The target was a Bacillales protein containing an RNA polymerase sigma-70 region 4 domain. Its binding site was a mostly helical surface of mixed nonpolar and charged side chains, with a few loop residues alongside.

Target sequence: MWNNKNITRLELAHYLGLTEGQINTIISKLRKRLTQFAPSISGVSRLKKHEAAAIEFVYIRMKEYSQDEACDLAVEAFYQRRITRVKN

The binder was a 126-residue nanobody that began as: EVQLVESGGGLVQPGGSLRLSCAASGRISSIRQKAWYRQAPGKGRELVAGIDSDGDTDYADSVKGRFTISRDNAKNTLYLQMNSLRPEDTAVYYCAATQLRLVWFPELTELVMGYWGQGTLVTVSS

Here is the predicted structure of the unmutated complex.
């Protein structure tokens, strides 16, 4: 388990065995779905724990799905609340 | 591809014990986390216990102190020891696994698990 500190894109790339370019491409696709995903401030880009997990999820799912499909699945898995199944 | 097969379910009286097994085969070297889920009749599937590749474990509050997740890496088998069983533990129990390293309990939701067994029924009843 990685530590609780936010990490850079380069650190995540190293951890996953990916290039920083592969990370940036996934981030770009996720930003089209989530306007506040992985915000960048003055060239500093740190990923929250759940953002890093979503990127890893996309990479793993891309082995069986298109990148766009993997991103849709990641949004569902990490960013959607499922309260409508309990009708009260 | 990874295959998971559960066994060990059955009928047991309240207060009794059962041990569930989950045999893994296929490309298992990429698996980073394993978990047990359960689904009671009419309810959603819930996370019961998880174990990561380092051997760290965690449990749902409802089973802490009664259930123990463990593994035997030589046999590629995951276990759930269930003690002090209650009628509310009645459910189909599922073994699940994922290649993801960056999620952990309680964020091991069913949507992040990539591989599932068929389930084994546990009934706790007088």
């Amino acid at each position: 388990m990685w530590n609780n500190k936010n990490i850079t894109r380069l650190e995540l790339a190293h951890y996953l065995g990916l290039t920083e370019g592969q990370i940036n491409t996934i981030i770009s696709k996720l930003r089209k779905r989530l306007t506040q995903f992985a915000p960048s401030i003055s060239g500093v880009s740190r990923l929250k724990k759940h953002e890093a997990a979503a990127i890893e999820f996309v990479y793993i799912r891309m082995k069986e799905y298109s990148q766009d499909e993997a991103c849709d699945l990641a949004v569902e898995a990490f960013y959607q609340r499922r309260i409508t199944r309990v009708k009260n | 591809e990874v295959q998971l097969v559960e066994s060990g379910g059955g009928l047991v009286q309240p207060g009794g014990s059962l041990r569930l097994s989950c045999a893994a085969s296929g490309r298992i070297s990429s698996i980073r986390q394993k978990a047990w889920y359960r689904q009671a009749p009419g309810k959603g599937r819930e996370l019961v216990a998880g174990i990561d590749s380092d051997g760290d474990t965690d449990y749902a509050d409802s089973v802490k102190g009664r259930f123990t997740i463990s593994r035997d890496n030589a046999k590629n088998t995951l276990y759930l020891q269930m003690n002090s069983l209650r009628p509310e533990d009645t459910a189909v129990y599922y073994c699940a696994a994922t290649q993801l390293r960056l999620v952990w309990f309680p964020e091991l939701t069913e949507l992040v698990m990539g591989y599932w067994g068929q389930g084994t029924l546990v009934t706790v009843s007088s």

All structures and outcomes here were computed rather than measured, each effect coming from a comparison of predicted interfaces. Numbering runs sequentially along each chain and follows no antibody scheme.

The starting nanobody met the target through CDR3, its third binding loop. Its Q99 lay against target I60, and its L100 against target E56, F57 and I60. Binder R101 engaged target Y15 and E56, while binder L102 nestled among target W2, Y15, A52, A53 and E56. Further along, the nanobody's V103 and V112 touched target F78, and its L111 rested on target E76 and A77.

The first variant changed D to R at position 52 in CDR2, along with R to Q at position 101 and G to D at position 114 in CDR3. It was predicted to improve binding and became the best design so far. Q101 gave up arginine's salt bridge to target E56 but kept the backbone hydrogen bond there, and it still packed against and hydrogen-bonded to target Y15. Where glycine had only grazed target R61, D114 supplied a negative charge and formed a salt bridge. Position 52 made no lasting contact before or after. The new charge pair was a plausible source of the gain, though no mutation was tested alone.

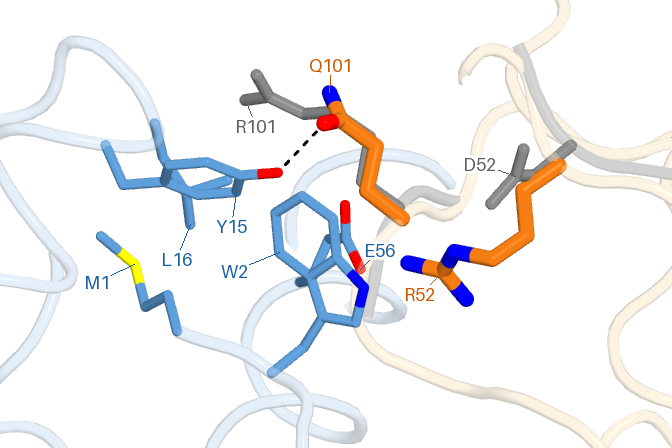
R to Q at position 101 and D to R at position 52 near target W2, Y15 and E56, with old side chains gray, new ones orange and target residues blue. Dashes in these pictures mark polar contacts in a single prediction; the discussion ignores those that don't recur across predictions.

With those three mutations carried forward, the next variant made R to I at position 52, L to E at position 100 and Q to Y at position 101. It was predicted to impair binding severely, and no reliable bound arrangement emerged. Glutamate would have put a negative charge beside target E56 and the nonpolar F57 and I60, a likely penalty, although the bulkier tyrosine may also have mattered.

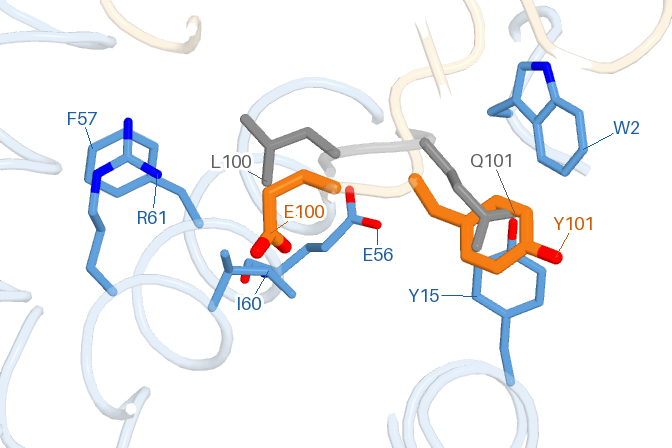
L to E at position 100 and Q to Y at position 101, overlaid on the earlier pose by target Y15, E56, F57 and I60.

Pairing R to K at position 52 with V to L at position 103 was predicted to impair binding. K52 brushed target M1, and L103 reached target A53 while keeping valine's contact with target F78. These added contacts did not explain the decline: touching more of a target need not mean fitting it better.

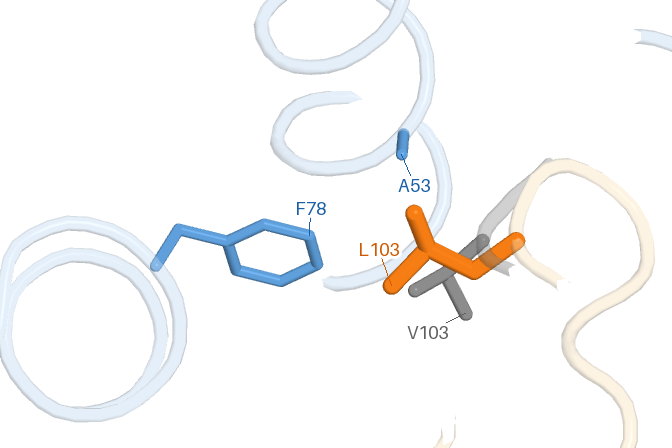
V to L at position 103, beside target A53 and F78.

Next came L to G at position 111 and D to G at position 114, with a large predicted impairment of binding. Leucine's packing against target E76 and A77 gave way to glancing contacts, the salt bridge to target R61 vanished, and binder V103 lost its hold on target F78. Glycine offers no side chain and frees the backbone, so the whole loop may have loosened.

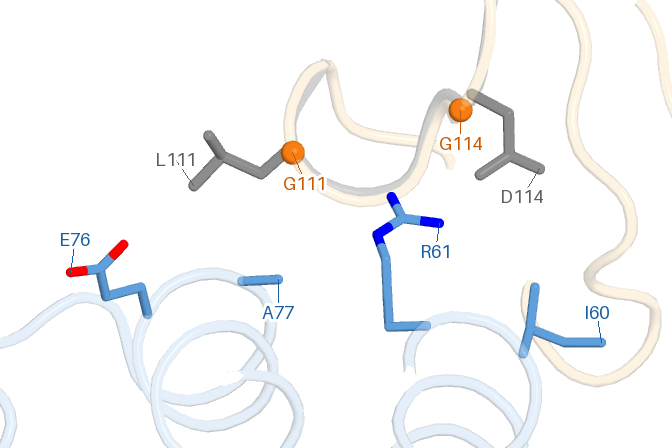
L to G at position 111 and D to G at position 114, with target R61, E76 and A77.

Another variant combined L to K at position 100, Q to W at position 101 and D to Y at position 114. Binding was predicted to be greatly impaired, and the nanobody could not be placed with confidence. A charge in place of leucine's nonpolar packing, a large ring beside target Y15 and removal of the acid that paired with target R61 were all possible causes.

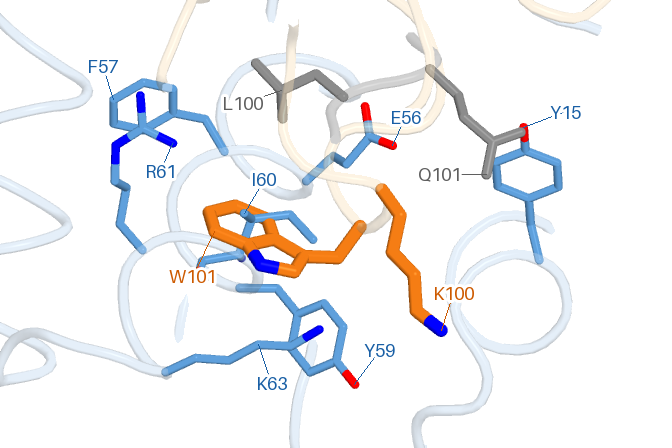
L to K at position 100 and Q to W at position 101, overlaid on the earlier pose by target Y15, E56, F57 and I60.

Changing L to M at position 102 and D to Y at position 114 was predicted to impair binding. Methionine kept leucine's contacts and also reached target L12. Tyrosine lay against target I60 and R61 but could not replace the salt bridge, and binder V112 slipped off target F57, which it touched in the best design so far. Those losses may have outweighed the extra packing.

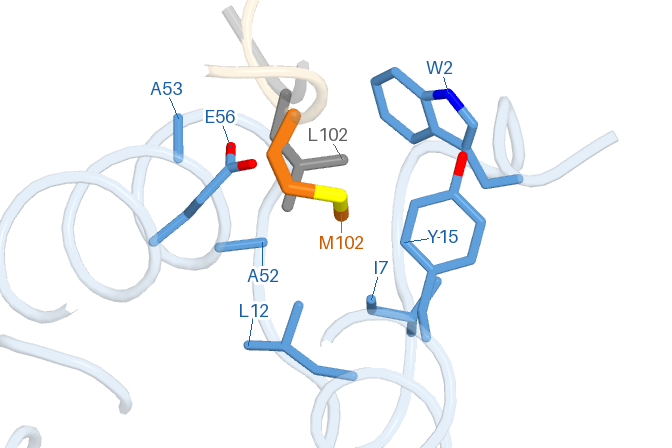
L to M at position 102, among target W2, L12, Y15, A52, A53 and E56.

For R to Y at position 52, E to A at position 107 and V to W at position 112, the prediction was sharply impaired binding. The complex was too uncertain to interpret. Of the replaced residues, only V112 had steadily touched the target, at F57 and F78, which suggested that tryptophan was too large for that space.

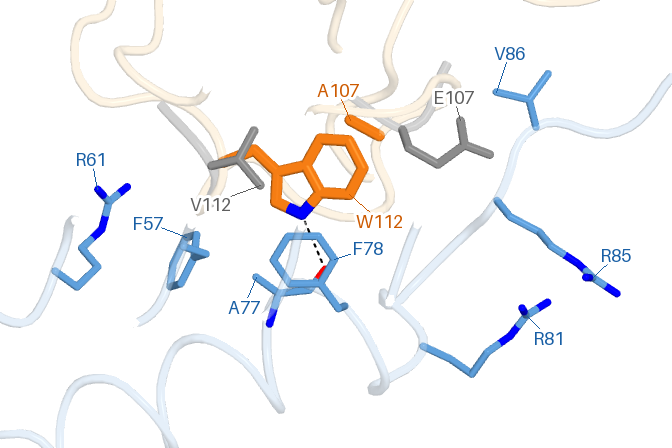
V to W at position 112 and E to A at position 107, with target F57, F78 and R81.

The mutations R to F at position 52 and L to N at position 100 were predicted to impair binding heavily, leaving no trustworthy pose. Asparagine is close to leucine in size but polar, so it probably suited target F57 and I60 poorly. A contribution from the phenylalanine could not be excluded.

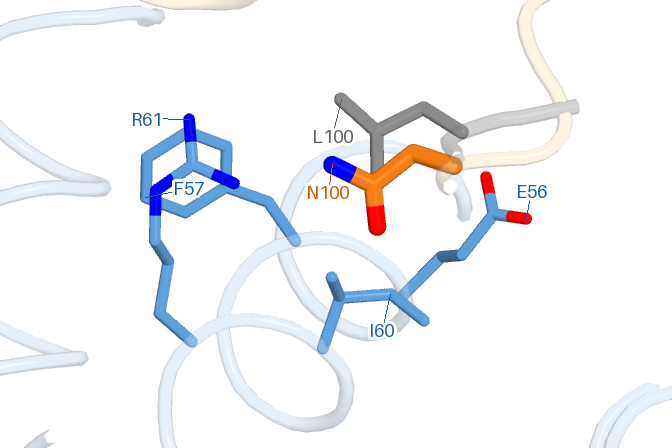
L to N at position 100, overlaid on the earlier pose by target E56, F57 and I60.

A variant carrying L to F at position 100, V to L at position 103 and E to Y at position 107 was predicted to impair binding greatly. Its placement was unresolved. Phenylalanine kept position 100 nonpolar, but its rigid ring may not have fitted against target F57 and I60. L103 had also appeared in an earlier setback, so the cause remained ambiguous.

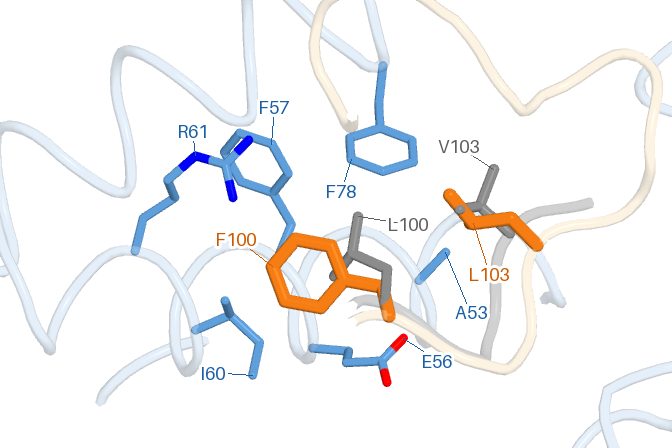
L to F at position 100 and V to L at position 103, overlaid on the earlier pose by target A53, F57, I60 and F78.

With R to Y at position 52, L to I at position 102 and E to R at position 107, predicted binding was badly impaired. No dependable complex was found. Isoleucine branches closer to the backbone than leucine, which could have disturbed both the fit near target W2 and Y15 and the backbone hydrogen bond to target E56. The other mutations, including a charge reversal within CDR3, may have contributed.

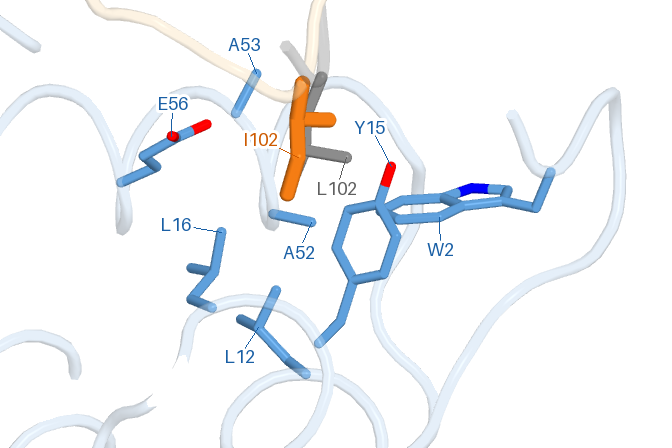
L to I at position 102, among target W2, Y15, A52, A53 and E56.

Within CDR3, V to Y at position 103, E to A at position 107 and V to I at position 112 were together predicted to impair binding severely. The new contacts could not be read reliably. Both valines had leaned on target F78, and enlarging them at once may have crowded that ring.

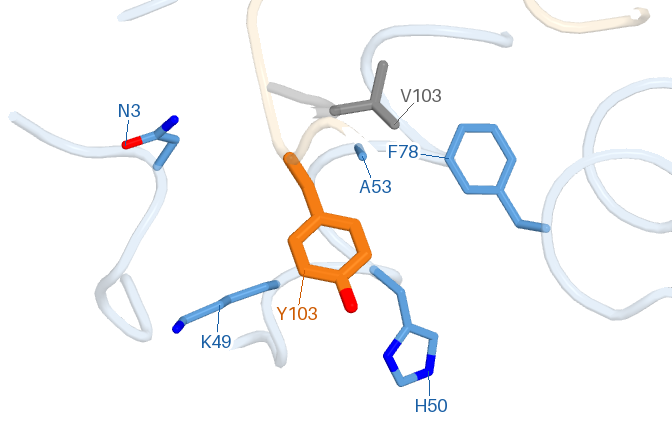
V to Y at position 103, near target H50, A53 and F78.

A steep impairment of binding was predicted for R to E at position 52 with M to G at position 113. The pose became uncertain, and the old contacts offered little explanation: R52 had no steady partner, and M113 only skimmed target R61. Perhaps glycine made CDR3 too flexible, or the reversed charge was unfavorable.

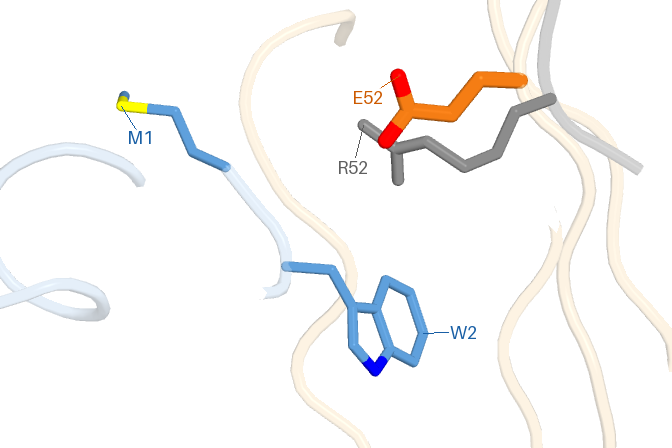
R to E at position 52, near target M1 and W2.

Substituting V to W at position 112 and M to Q at position 113 was predicted to impair binding greatly, again without a credible pose. Tryptophan at position 112 had now fared poorly with different companions, strengthening the inference that the space by target F57 and F78 suited a small side chain.

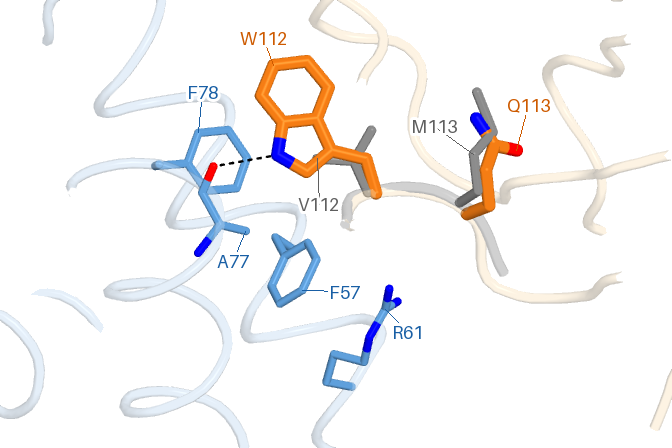
V to W at position 112 and M to Q at position 113, with target F57, R61 and F78.

The following variant made R to V at position 52 and L to R at position 100. Binding was predicted to be strongly impaired, and no convincing arrangement appeared. Arginine might in principle have paired with target E56, but its long, charged side chain was probably a poor substitute for leucine against target F57 and I60, with the target's positive R61 nearby.

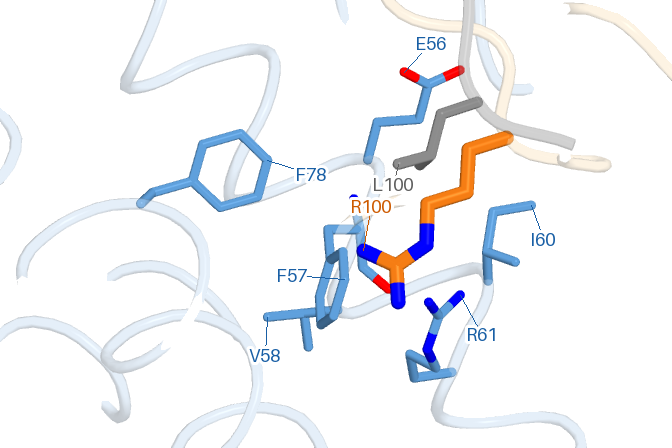
L to R at position 100, overlaid on the earlier pose by target E56, F57, I60 and R61.

Together, R to F at position 52, L to N at position 102 and L to V at position 111 were predicted to impair binding drastically. The nanobody's position was left in doubt. Asparagine would have brought a polar amide into the largely nonpolar pocket around target W2, Y15, A52 and A53, while valine may have fallen short of target E76 and A77.

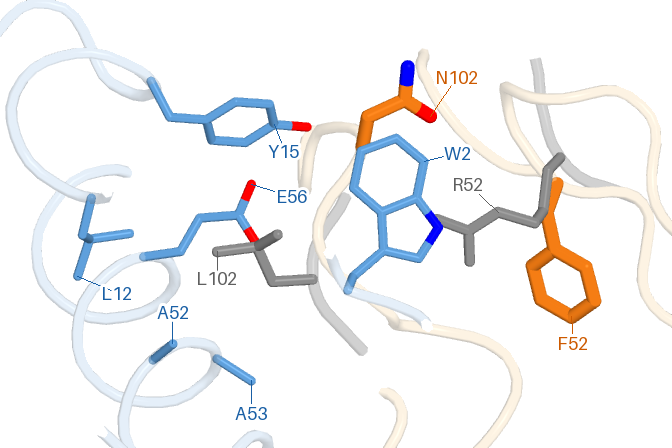
L to N at position 102 and R to F at position 52, overlaid on the earlier pose by target W2, Y15 and A53.

The combination of R to T at position 52, L to V at position 100 and M to I at position 113 was predicted to impair binding. The shorter V100 still touched target F57 but no longer reached target E56 or I60. I113 gained a backbone hydrogen bond to target R61, and T52 had no steady partner, so lost packing at position 100 seemed the likeliest cause.

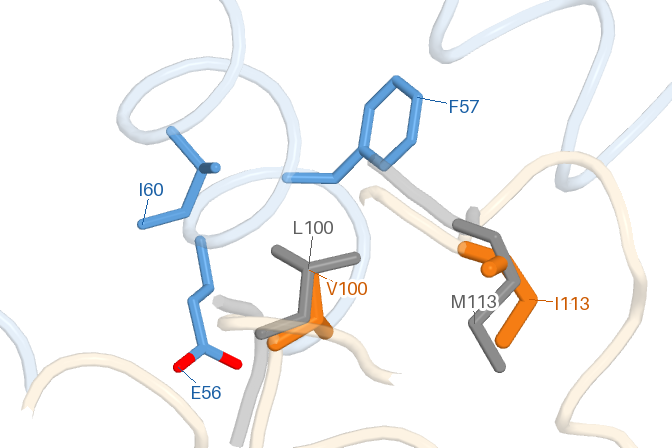
L to V at position 100 and M to I at position 113, with target E56, F57 and I60.

Changing Q to R at position 99 and W to P at position 104 was predicted to improve binding, and both mutations were kept. R99 preserved the packing against target I60 and added a salt bridge to target E64, despite lying near the like charge of target R61. P104 settled against target W2, whereas tryptophan had made no lasting contact, and proline may also have stiffened the loop. Either mutation, or both, could have supplied the gain.

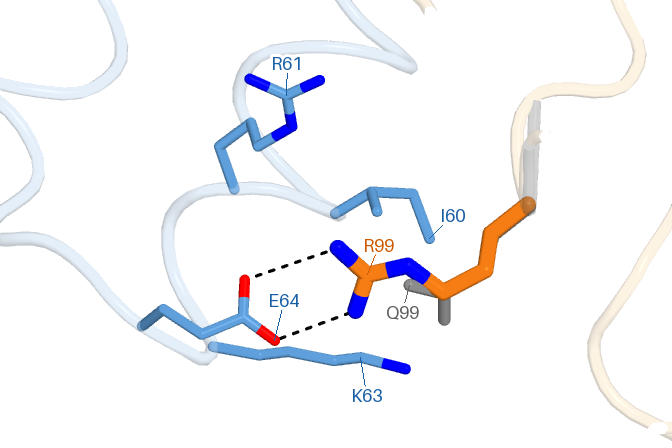
Q to R at position 99, with target I60, R61, K63 and E64.

That variant was the best overall, predicted to improve binding greatly over the start, although its modelled interface was only moderately confident. It carried D to R at position 52, Q to R at position 99, R to Q at position 101, W to P at position 104 and G to D at position 114. In this complex CDR2 also met the target, with binder R52 against target W2 and binder D56 against target M1.

Final sequence: EVQLVESGGGLVQPGGSLRLSCAASGRISSIRQKAWYRQAPGKGRELVAGIRSDGDTDYADSVKGRFTISRDNAKNTLYLQMNSLRPEDTAVYYCAATRLQLVPFPELTELVMDYWGQGTLVTVSS

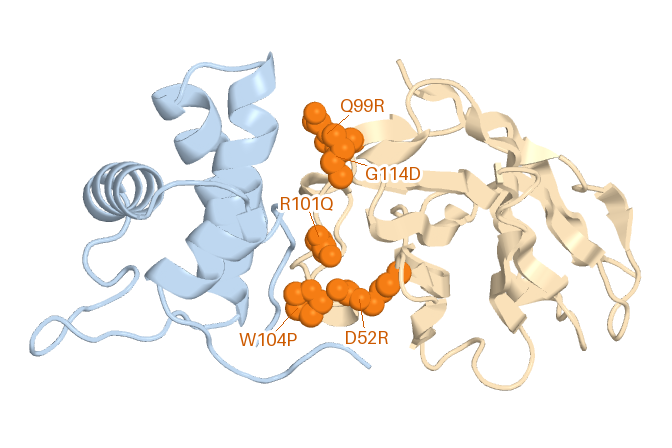
The whole final complex, with the target pale blue, the binder pale orange and side chains that differ from the start as orange spheres.

For this target, the predictions favored a closely fitted nonpolar core in CDR3: leucine at position 100 against target F57 and I60, leucine at 102 among target W2, Y15, A52 and A53, valines at 103 and 112 beside target F78, and leucine at 111 on target E76 and A77. Around that core, they favored arginine at 99 and aspartate at 114 facing the opposite charges of target E64 and R61, glutamine at 101 bonding to target Y15, and proline at 104 against target W2, with backbone hydrogen bonds to target E56 and R61 preserved.

Because mutations always came in groups, each preference remained an inference. The predictions argued against charged, polar, shorter or aromatic replacements at position 100, exchanging the leucine at 102, larger side chains at 103 or 112, glycine at 111 or 113, and giving up the negative charge at 114.